Scientist: The target is an N-acetyltransferase from Bacillota, possibly just one domain of it: MKDSIIIRTEKEKEYREVENLVRESFWNVYRPGCLEHYVLHQLRKDAAFVPELDFVMEMGEQIIGQNMFMKAEIQADDGRKIPIMTMGPICIAPNLKRKGYGKILLDYSLEQAKELGCGAICMEGNIDFYGKSGYKRDWT

The starting nanobody, numbered sequentially along its chain, is: EVQLVESGGGLVQTGDSLRLSCAASGSLDGVYSMAWFRQAPGKQRELVARVTRNGNTSYADFAKVRFTISRDTAKQTVYLQMSSLRPEDTAVYYCAVLGIPRDYWGQGTQVTVSS

A model of the two together, with the target as the first chain:
């Protein structure tokens, strides 16, 4: 990939710009219009939102991609609640799709989630389980 | 495992300032964020402000100008400096320590702002 690609966490001042990217990326993809940018707006306010896993991809200083995670649970057959994360929506600017940027963002996002201690990730209804990972503790 | 103690709430007048503190005891292993939420009677709990382990902050729209979140990593303490308080800021303020595998919540501290 070109040397000017940076993936980092989203900053508050970029929220509107990122919502616009999501809106453009999903416009008419699943339905007339788009809901994904509105959902993103609401999800950032939720306690389940994981800001350490709220990513933007920059090319040159322009935001061209976005991905995010939420904490969630599934219920096992025996009634236990198992912590997981959901990932998405993930998007790349429409004019830059199918050039490998999506895979770069996805791979980075999954590695960061595993490093943070995520044991399972749901993507589009599919759940992948991972072994426990030991994320380094930096608050003490 | 983690216990949170909020302090600094009270009854104040419109225009006053308050500083809330939340001290965490125990290990913060797996914690990625500390935050303040608030809940007025009959309303849903809402985010006020958060700070990540890297120091990045974000605020609700109502808090963006008037409130500042900060932390003292050595004391495992997060603060909320509230300025220019208004009656609509009246609520119970909860400290939250958000992490994996679990979140921890304080019992809350009441802030009441009179006209």
């Amino acid at each position: 990939m070109k040397d000017s690609i940076i993936i980092r966490t989203e900053k508050e001042k970029e929220y509107r710009e990122v919502e616009n990217l999501v809106r453009e990326s999903f416009w008419n993809v699943y339905r007339p219009g788009c809901l994904e940018h509105y959902v993103l707006h609401q999800l950032r306010k939720d306690a389940a939102f994981v800001p350490e896993l709220d990513f933007v991809m920059e090319m040159g200083e322009q935001i061209i991609g976005q991905n995010m995670f939420m904490k969630a649970e599934i219920q096992a057959d025996d009634g236990r609640k198992i912590p997981i994360m959901t990932m998405g929506p993930i998007c790349i600017a429409p004019n830059l799709k199918r050039k490998g940027y999506g895979k770069i963002l996805l791979d980075y996002s999954l590695e960061q989630a595993k490093e943070l201690g995520c044991g399972a990730i749901c993507m589009e209804g599919n759940i992948d389980f991972y072994g426990k990972s030991g994320y380094k503790r930096d608050w003490t | 495992e983690v216990q949170l103690v909020e302090s600094g709430g009270g009854l104040v007048q419109t225009g006053d300032s308050l500083r809330l503190s939340c001290a965490a005891s125990g290990s913060l292993d797996g914690v990625y964020s500390m935050a303040w939420f608030r809940q007025a009677p009959g309303k849903q709990r809402e985010l006020v402000a958060r700070v990540t382990r890297n120091g990045n902050t974000s605020y609700a729209d109502f808090a963006k100008v008037r409130f500042t979140i900060s932390r003292d990593t050595a004391k495992q303490t997060v603060y909320l400096q509230m300025s220019s308080l208004r009656p609509e800021d009246t609520a119970v303020y909860y400290c939250a320590v958000l992490g994996i595998p679990r979140d921890y919540w304080g019992q809350g501290t009441q802030v009441t702002v009179s006209s």

Colleague: Every structure and binding effect here is inferred by computation, not observed.

Scientist: Is a candidate with leucine in place of the binder's Arg50 a weaker or stronger partner for the target?

Colleague: Much weaker, the prediction says. In the template, meaning the best design so far, this CDR2 arginine hydrogen-bonds to the target's Tyr15 and Arg44 backbone and rests against Phe49. Leucine's side chain cannot make those bonds, and the candidate has no dependable binding pose.

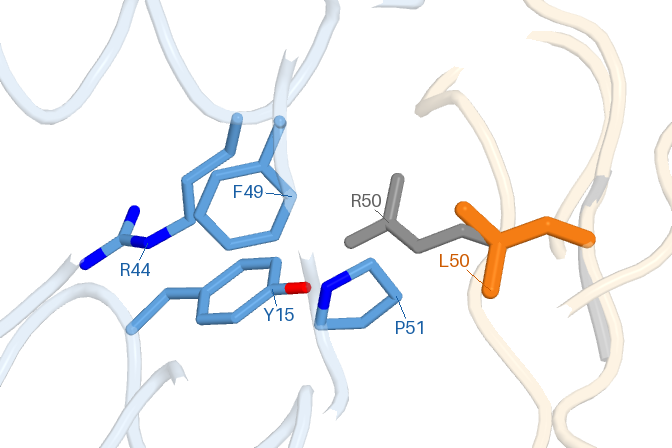
Leucine in place of Arg50, overlaid on the template's pose near target Tyr15, Arg44 and Phe49, with the old side chain gray, the new one orange and target residues blue. Here and below, any dashes link polar atoms that lie close in one sampled model; only those that persist from model to model count as bonds in the text.

Scientist: Does phenylalanine in place of Asp103, in CDR3, compromise binding?

Colleague: Yes, severely, by prediction. The aspartate forms a salt bridge with Lys71, on a target strand. Phenylalanine removes the negative charge, which may be why the complex becomes uncertain.

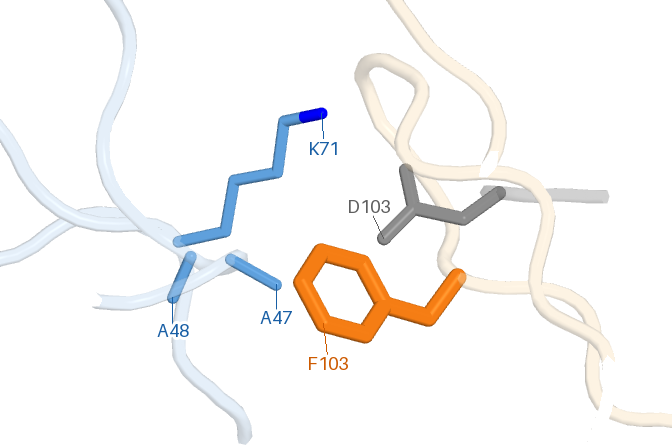
Phenylalanine in place of Asp103, with target Ala47, Ala48 and Lys71.

Scientist: Could aspartate in place of Ser33, in CDR1, weaken the interaction?

Colleague: Yes, a large loss is expected. The serine only grazes the target's Pro51 and Trp139, yet with aspartate no reliable pose emerges. A charge may be costly beside those nonpolar residues.

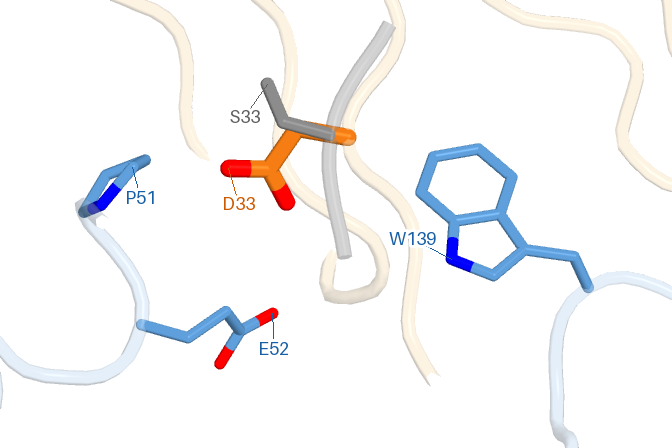
Aspartate in place of Ser33, overlaid on the template's pose near target Pro51, Glu52 and Trp139.

Scientist: Does valine in place of Gly99, in CDR3, improve binding, or is it a liability?

Colleague: It's a major predicted liability. The glycine's backbone hydrogen-bonds to the target's Lys71, whereas the valine candidate cannot be placed with confidence. A branched side chain may crowd that close approach or disfavor the loop shape glycine allows.

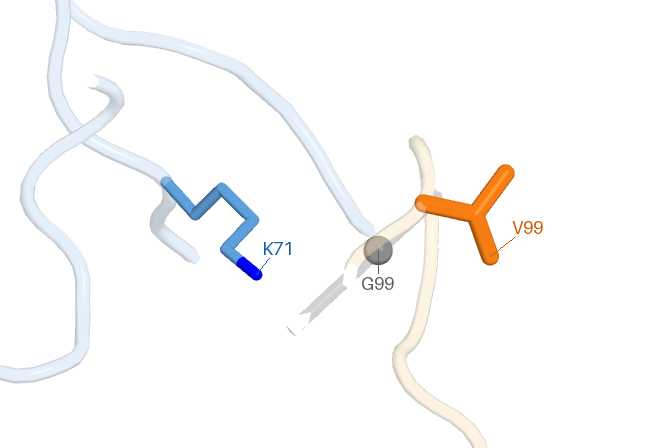
Valine in place of Gly99, with target Lys71.

Scientist: Is arginine in place of Ser58, in CDR2, an improvement over the template?

Colleague: No, it's computed to be a long step backward. The serine sits against Glu12, on a target helix. Arginine could in principle pair with that glutamate, but no convincing pose results, perhaps because it is too long for the space.

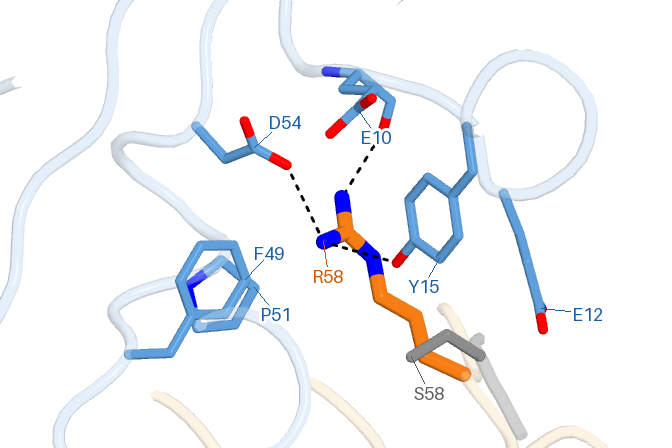
Arginine in place of Ser58, with target residues including Glu10, Glu12 and Tyr15.

Scientist: Does phenylalanine in place of Thr52, also in CDR2, make a weaker or stronger partner?

Colleague: Far weaker, as modelled. The threonine lies against Pro51 in a target loop. Aromatic rings often stack well on proline, but this candidate finds no secure fit, which suggests there is little room.

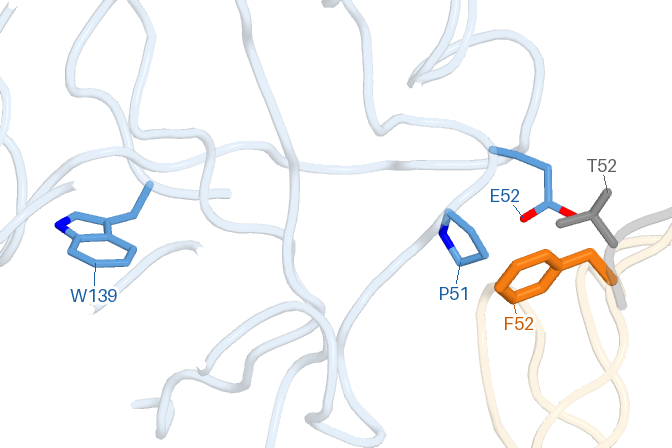
Phenylalanine in place of Thr52, with target Pro51, Glu52 and Trp139.

Scientist: Does tryptophan in place of Tyr32, in CDR1, compromise binding?

Colleague: No, it's predicted to roughly match the template, which stays unchanged. Tyrosine contacts the target's Val50, Pro51 and Glu52 and hydrogen-bonds to Lys71, while tryptophan just brushes Glu52. The binder's Arg50 trades its bond to the target's Arg44 backbone for one to Asp46. The binder's Leu98 gains contact with target Ala47, and its Ile100 loses target Leu116. The tyrosine's contacts seem dispensable.

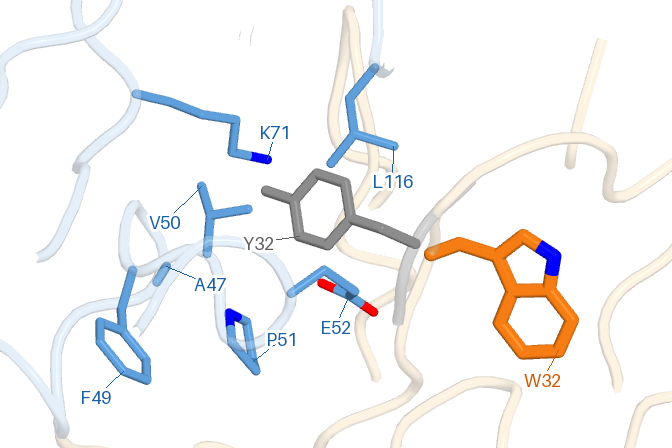
Tryptophan in place of Tyr32, with target residues including Val50, Pro51, Glu52 and Lys71.

Scientist: Could proline in place of Leu98, in CDR3, weaken the interaction?

Colleague: Yes, it's expected to weaken it greatly. Leucine only lightly touches the target's Ala47 and Lys71, but the proline candidate has no trustworthy pose. Proline restricts the backbone and might displace the binder's neighboring Gly99.

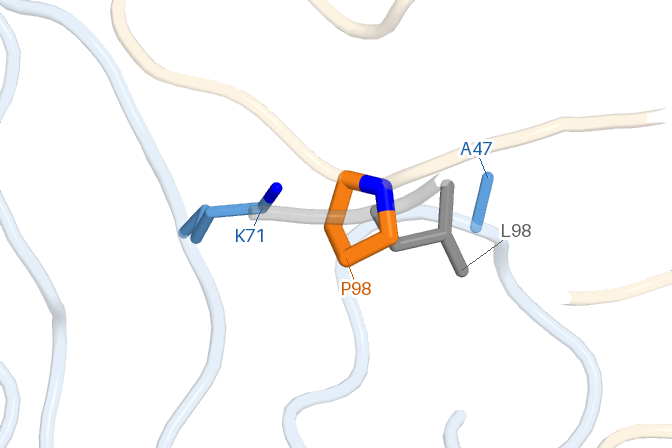
Proline in place of Leu98, overlaid on the template's pose near target Ala47 and Lys71.

Scientist: Is phenylalanine in place of the binder's Arg50 a help or a liability?

Colleague: A serious liability, by prediction, and again the docking is uncertain. A ring might pack against the target's Phe49, but like leucine it cannot replace the bonds to Tyr15 and the Arg44 backbone. Both results suggest that this position needs arginine's reach and hydrogen-bond donors.

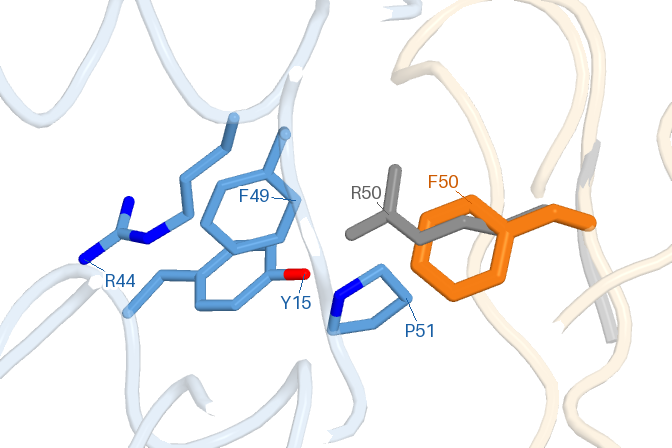
Phenylalanine in place of Arg50, overlaid on the template's pose near target Tyr15, Arg44 and Phe49.

Scientist: Is lysine in place of the binder's Ser58 an improvement over the template?

Colleague: No, predicted binding falls sharply. Serine's contact with the target's Glu12 gives way to an unsettled complex, as with arginine. A long, positive side chain seems unsuitable here, despite the nearby acid.

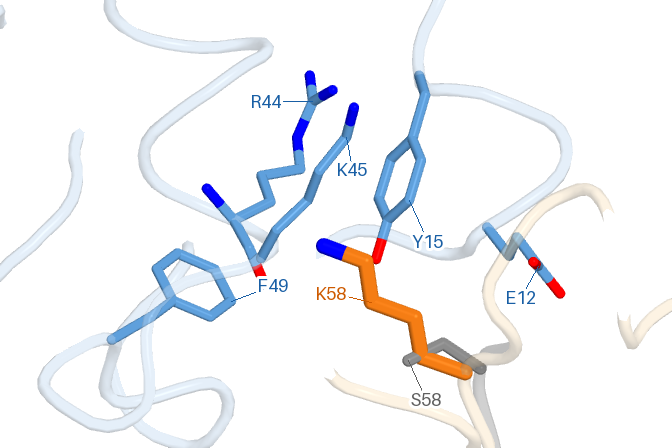
Lysine in place of Ser58, overlaid on the template's pose near target Glu12, Tyr15 and Arg44.

Scientist: Does tyrosine in place of Asp29, in CDR1, make a weaker or stronger partner?

Colleague: Weaker, the model suggests. Aspartate skims the target's Arg137, while tyrosine makes no lasting contact. A loose attraction between opposite charges may be lost, though so faint a contact is thin evidence.

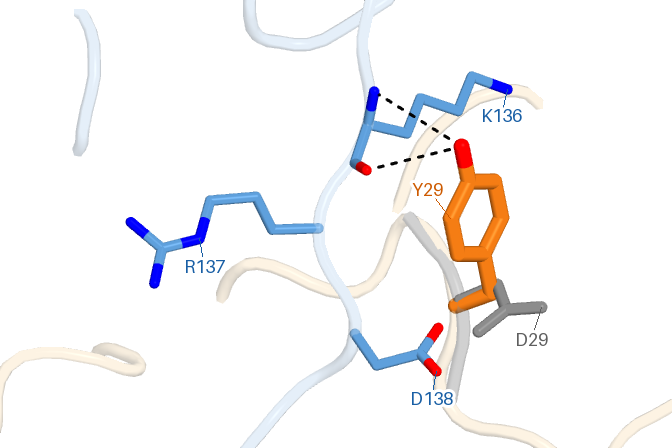
Tyrosine in place of Asp29, with target Lys136, Arg137 and Asp138.

Scientist: Does histidine in place of Tyr59, in CDR2, compromise binding?

Colleague: No, it's a predicted improvement, and this candidate becomes the template. Both residues hydrogen-bond to the target's Glu12 through their backbone. The binder's Ser58 now packs against target Tyr15, while its Lys64 loses a salt bridge with Glu12. The smaller ring may let CDR2 settle better against the target helix.

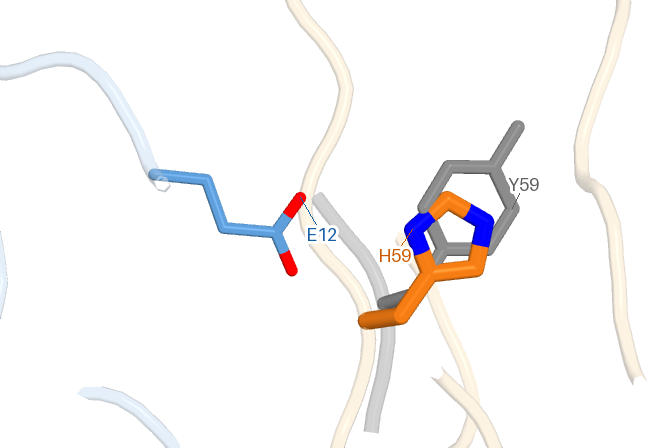
Histidine in place of Tyr59, with target Glu12.

Scientist: Could phenylalanine in place of Pro101, in CDR3, weaken the interaction?

Colleague: Yes, the prediction is that it does. Proline has no persistent target contact, and phenylalanine only grazes the target's Pro83 and Gly117. That may be too little to repay the loss of proline's stiffening of the loop.

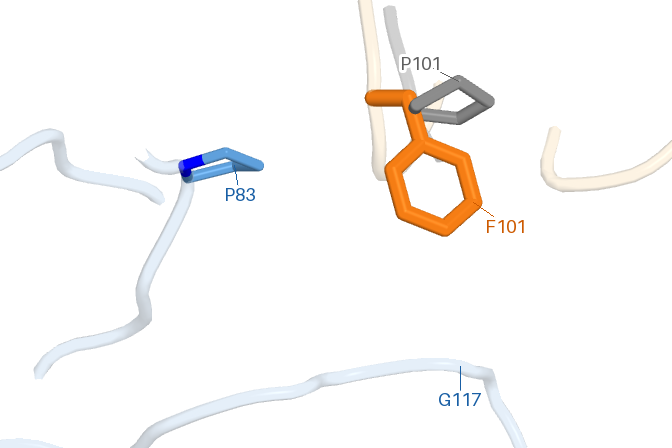
Phenylalanine in place of Pro101, with target Pro83 and Gly117.

Scientist: Does proline in place of the binder's Tyr32 improve binding, or is it a liability?

Colleague: It's a liability, as computed. In this template, tyrosine contacts the target's Val50, Pro51, Glu52 and Leu116 and hydrogen-bonds to Lys71. Proline keeps only a faint touch on Glu52, though the binder's Pro101 gains contact with target Pro83. Tryptophan gives up similar contacts without a penalty, so proline's constraint on the CDR1 backbone is the likelier cause.

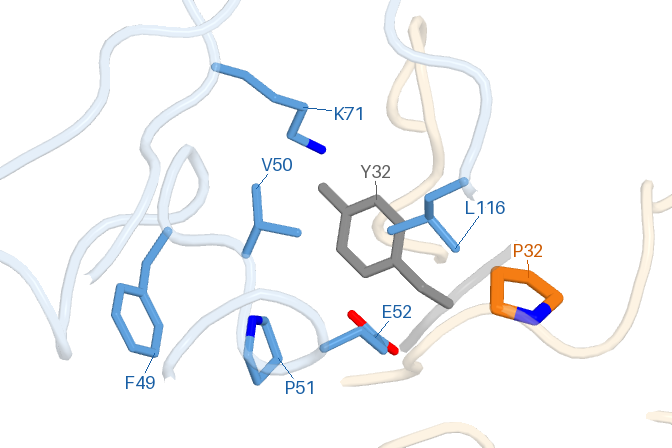
Proline in place of Tyr32, with target residues including Glu52, Lys71 and Leu116.

Scientist: Is asparagine in place of that same Tyr32 an improvement over the template?

Colleague: Yes, it's predicted to bind better, and the mutation is carried forward alongside His59. Asparagine also gives up tyrosine's contacts and just brushes the target's Glu52. Elsewhere, the binder's Asp61 gains a hydrogen bond to target His41, and its Arg50 gains one to the target's Phe49 backbone while losing contact with Pro51. The binder's Ser58 stops packing against target Glu12. Any benefit seems indirect, perhaps because a small polar residue lets the nanobody reseat without straining CDR1.

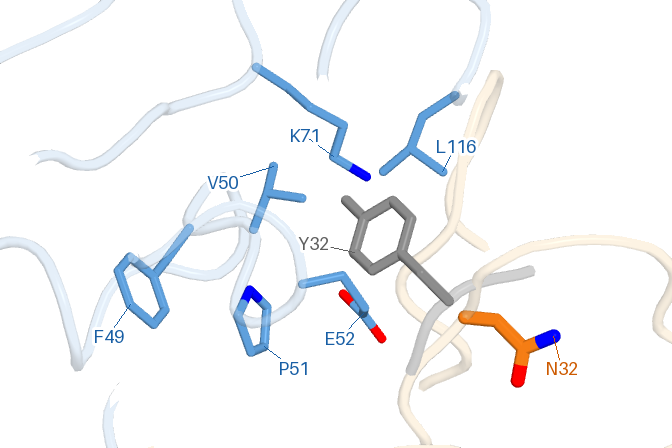
Asparagine in place of Tyr32, with target residues including Pro51, Glu52 and Lys71.

Scientist: Does threonine in place of the binder's Ser58 make a weaker or stronger partner?

Colleague: Stronger, by prediction, so it joins the template. Both residues hydrogen-bond to the target's Tyr15 and pack against it, while the binder's Arg50 loses its bond to the target's Phe49 backbone. These contacts don't explain the gain. Unlike arginine or lysine, threonine stays short and keeps the hydroxyl, and its methyl may tighten the fit.

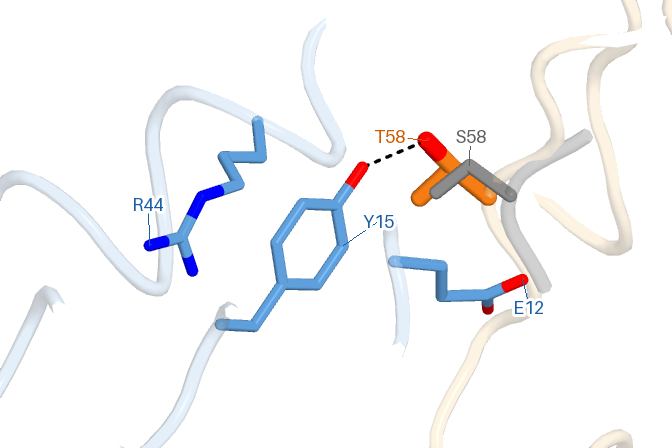
Threonine in place of Ser58, with target Glu12, Tyr15 and Arg44.

Scientist: Does arginine in place of the binder's Thr52 compromise binding?

Colleague: Yes, heavily, according to the model. Threonine still rests on the target's Pro51, while arginine leaves no credible pose. Phenylalanine fares similarly with very different chemistry, so size is the probable problem.

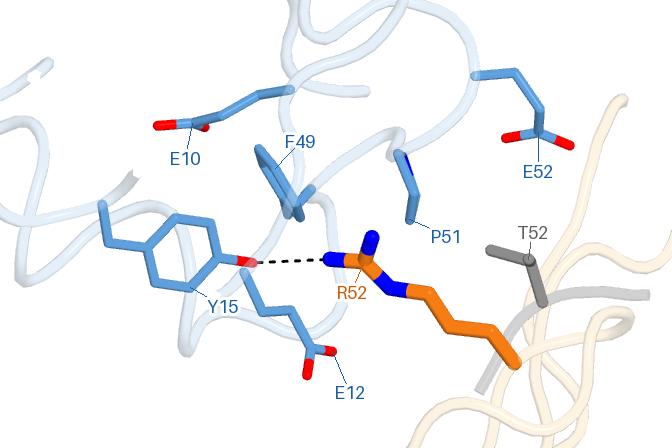
Arginine in place of Thr52, with target residues including Phe49, Pro51 and Glu52.

Scientist: Which design comes out best overall?

Colleague: The one with asparagine in place of Tyr32, threonine in place of Ser58 and histidine in place of Tyr59. It is predicted to bind far better than the start, with a confidently modelled interface: EVQLVESGGGLVQTGDSLRLSCAASGSLDGVNSMAWFRQAPGKQRELVARVTRNGNTTHADFAKVRFTISRDTAKQTVYLQMSSLRPEDTAVYYCAVLGIPRDYWGQGTQVTVSS

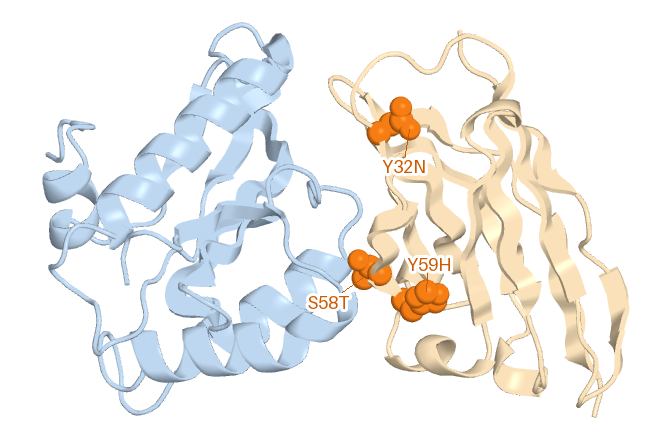
The whole final complex, with the target pale blue, the binder pale orange and side chains that differ from the start as orange spheres.

Scientist: What does this target want from a binder?

Colleague: The predictions favor a CDR2 that fits closely and offers hydrogen bonds. The binder's Arg50 bonds to the target's Arg44 backbone and lies against Phe49 and Pro51. Position 52 suits a compact residue against that same proline, and position 58 a short hydroxyl side chain, preferably threonine, against target Tyr15. The binder's Thr57 and His59 bond to target Glu12, and its Asn56 to the target's Glu10 backbone.

In CDR3, they favor keeping Gly99 and Asp103, which meet the target's Lys71 with a backbone hydrogen bond and a salt bridge. The binder's Leu98, Phe37 and Trp105 give nonpolar cover to target Ala47, and its Ile100 to target Met85 and Leu116, though of these only Leu98 is probed by a mutation. In CDR1, position 32 does best with a small polar asparagine, even though it hardly contacts the target.

On the binder, the predictions argue against hydrophobic replacements for Arg50 or Asp103, bulk at 52 or 99, long positive side chains at 58, aspartate at 33, proline at 32 or 98, and aromatic rings at 29 or 101. The modelled gains all come from modestly sized polar residues.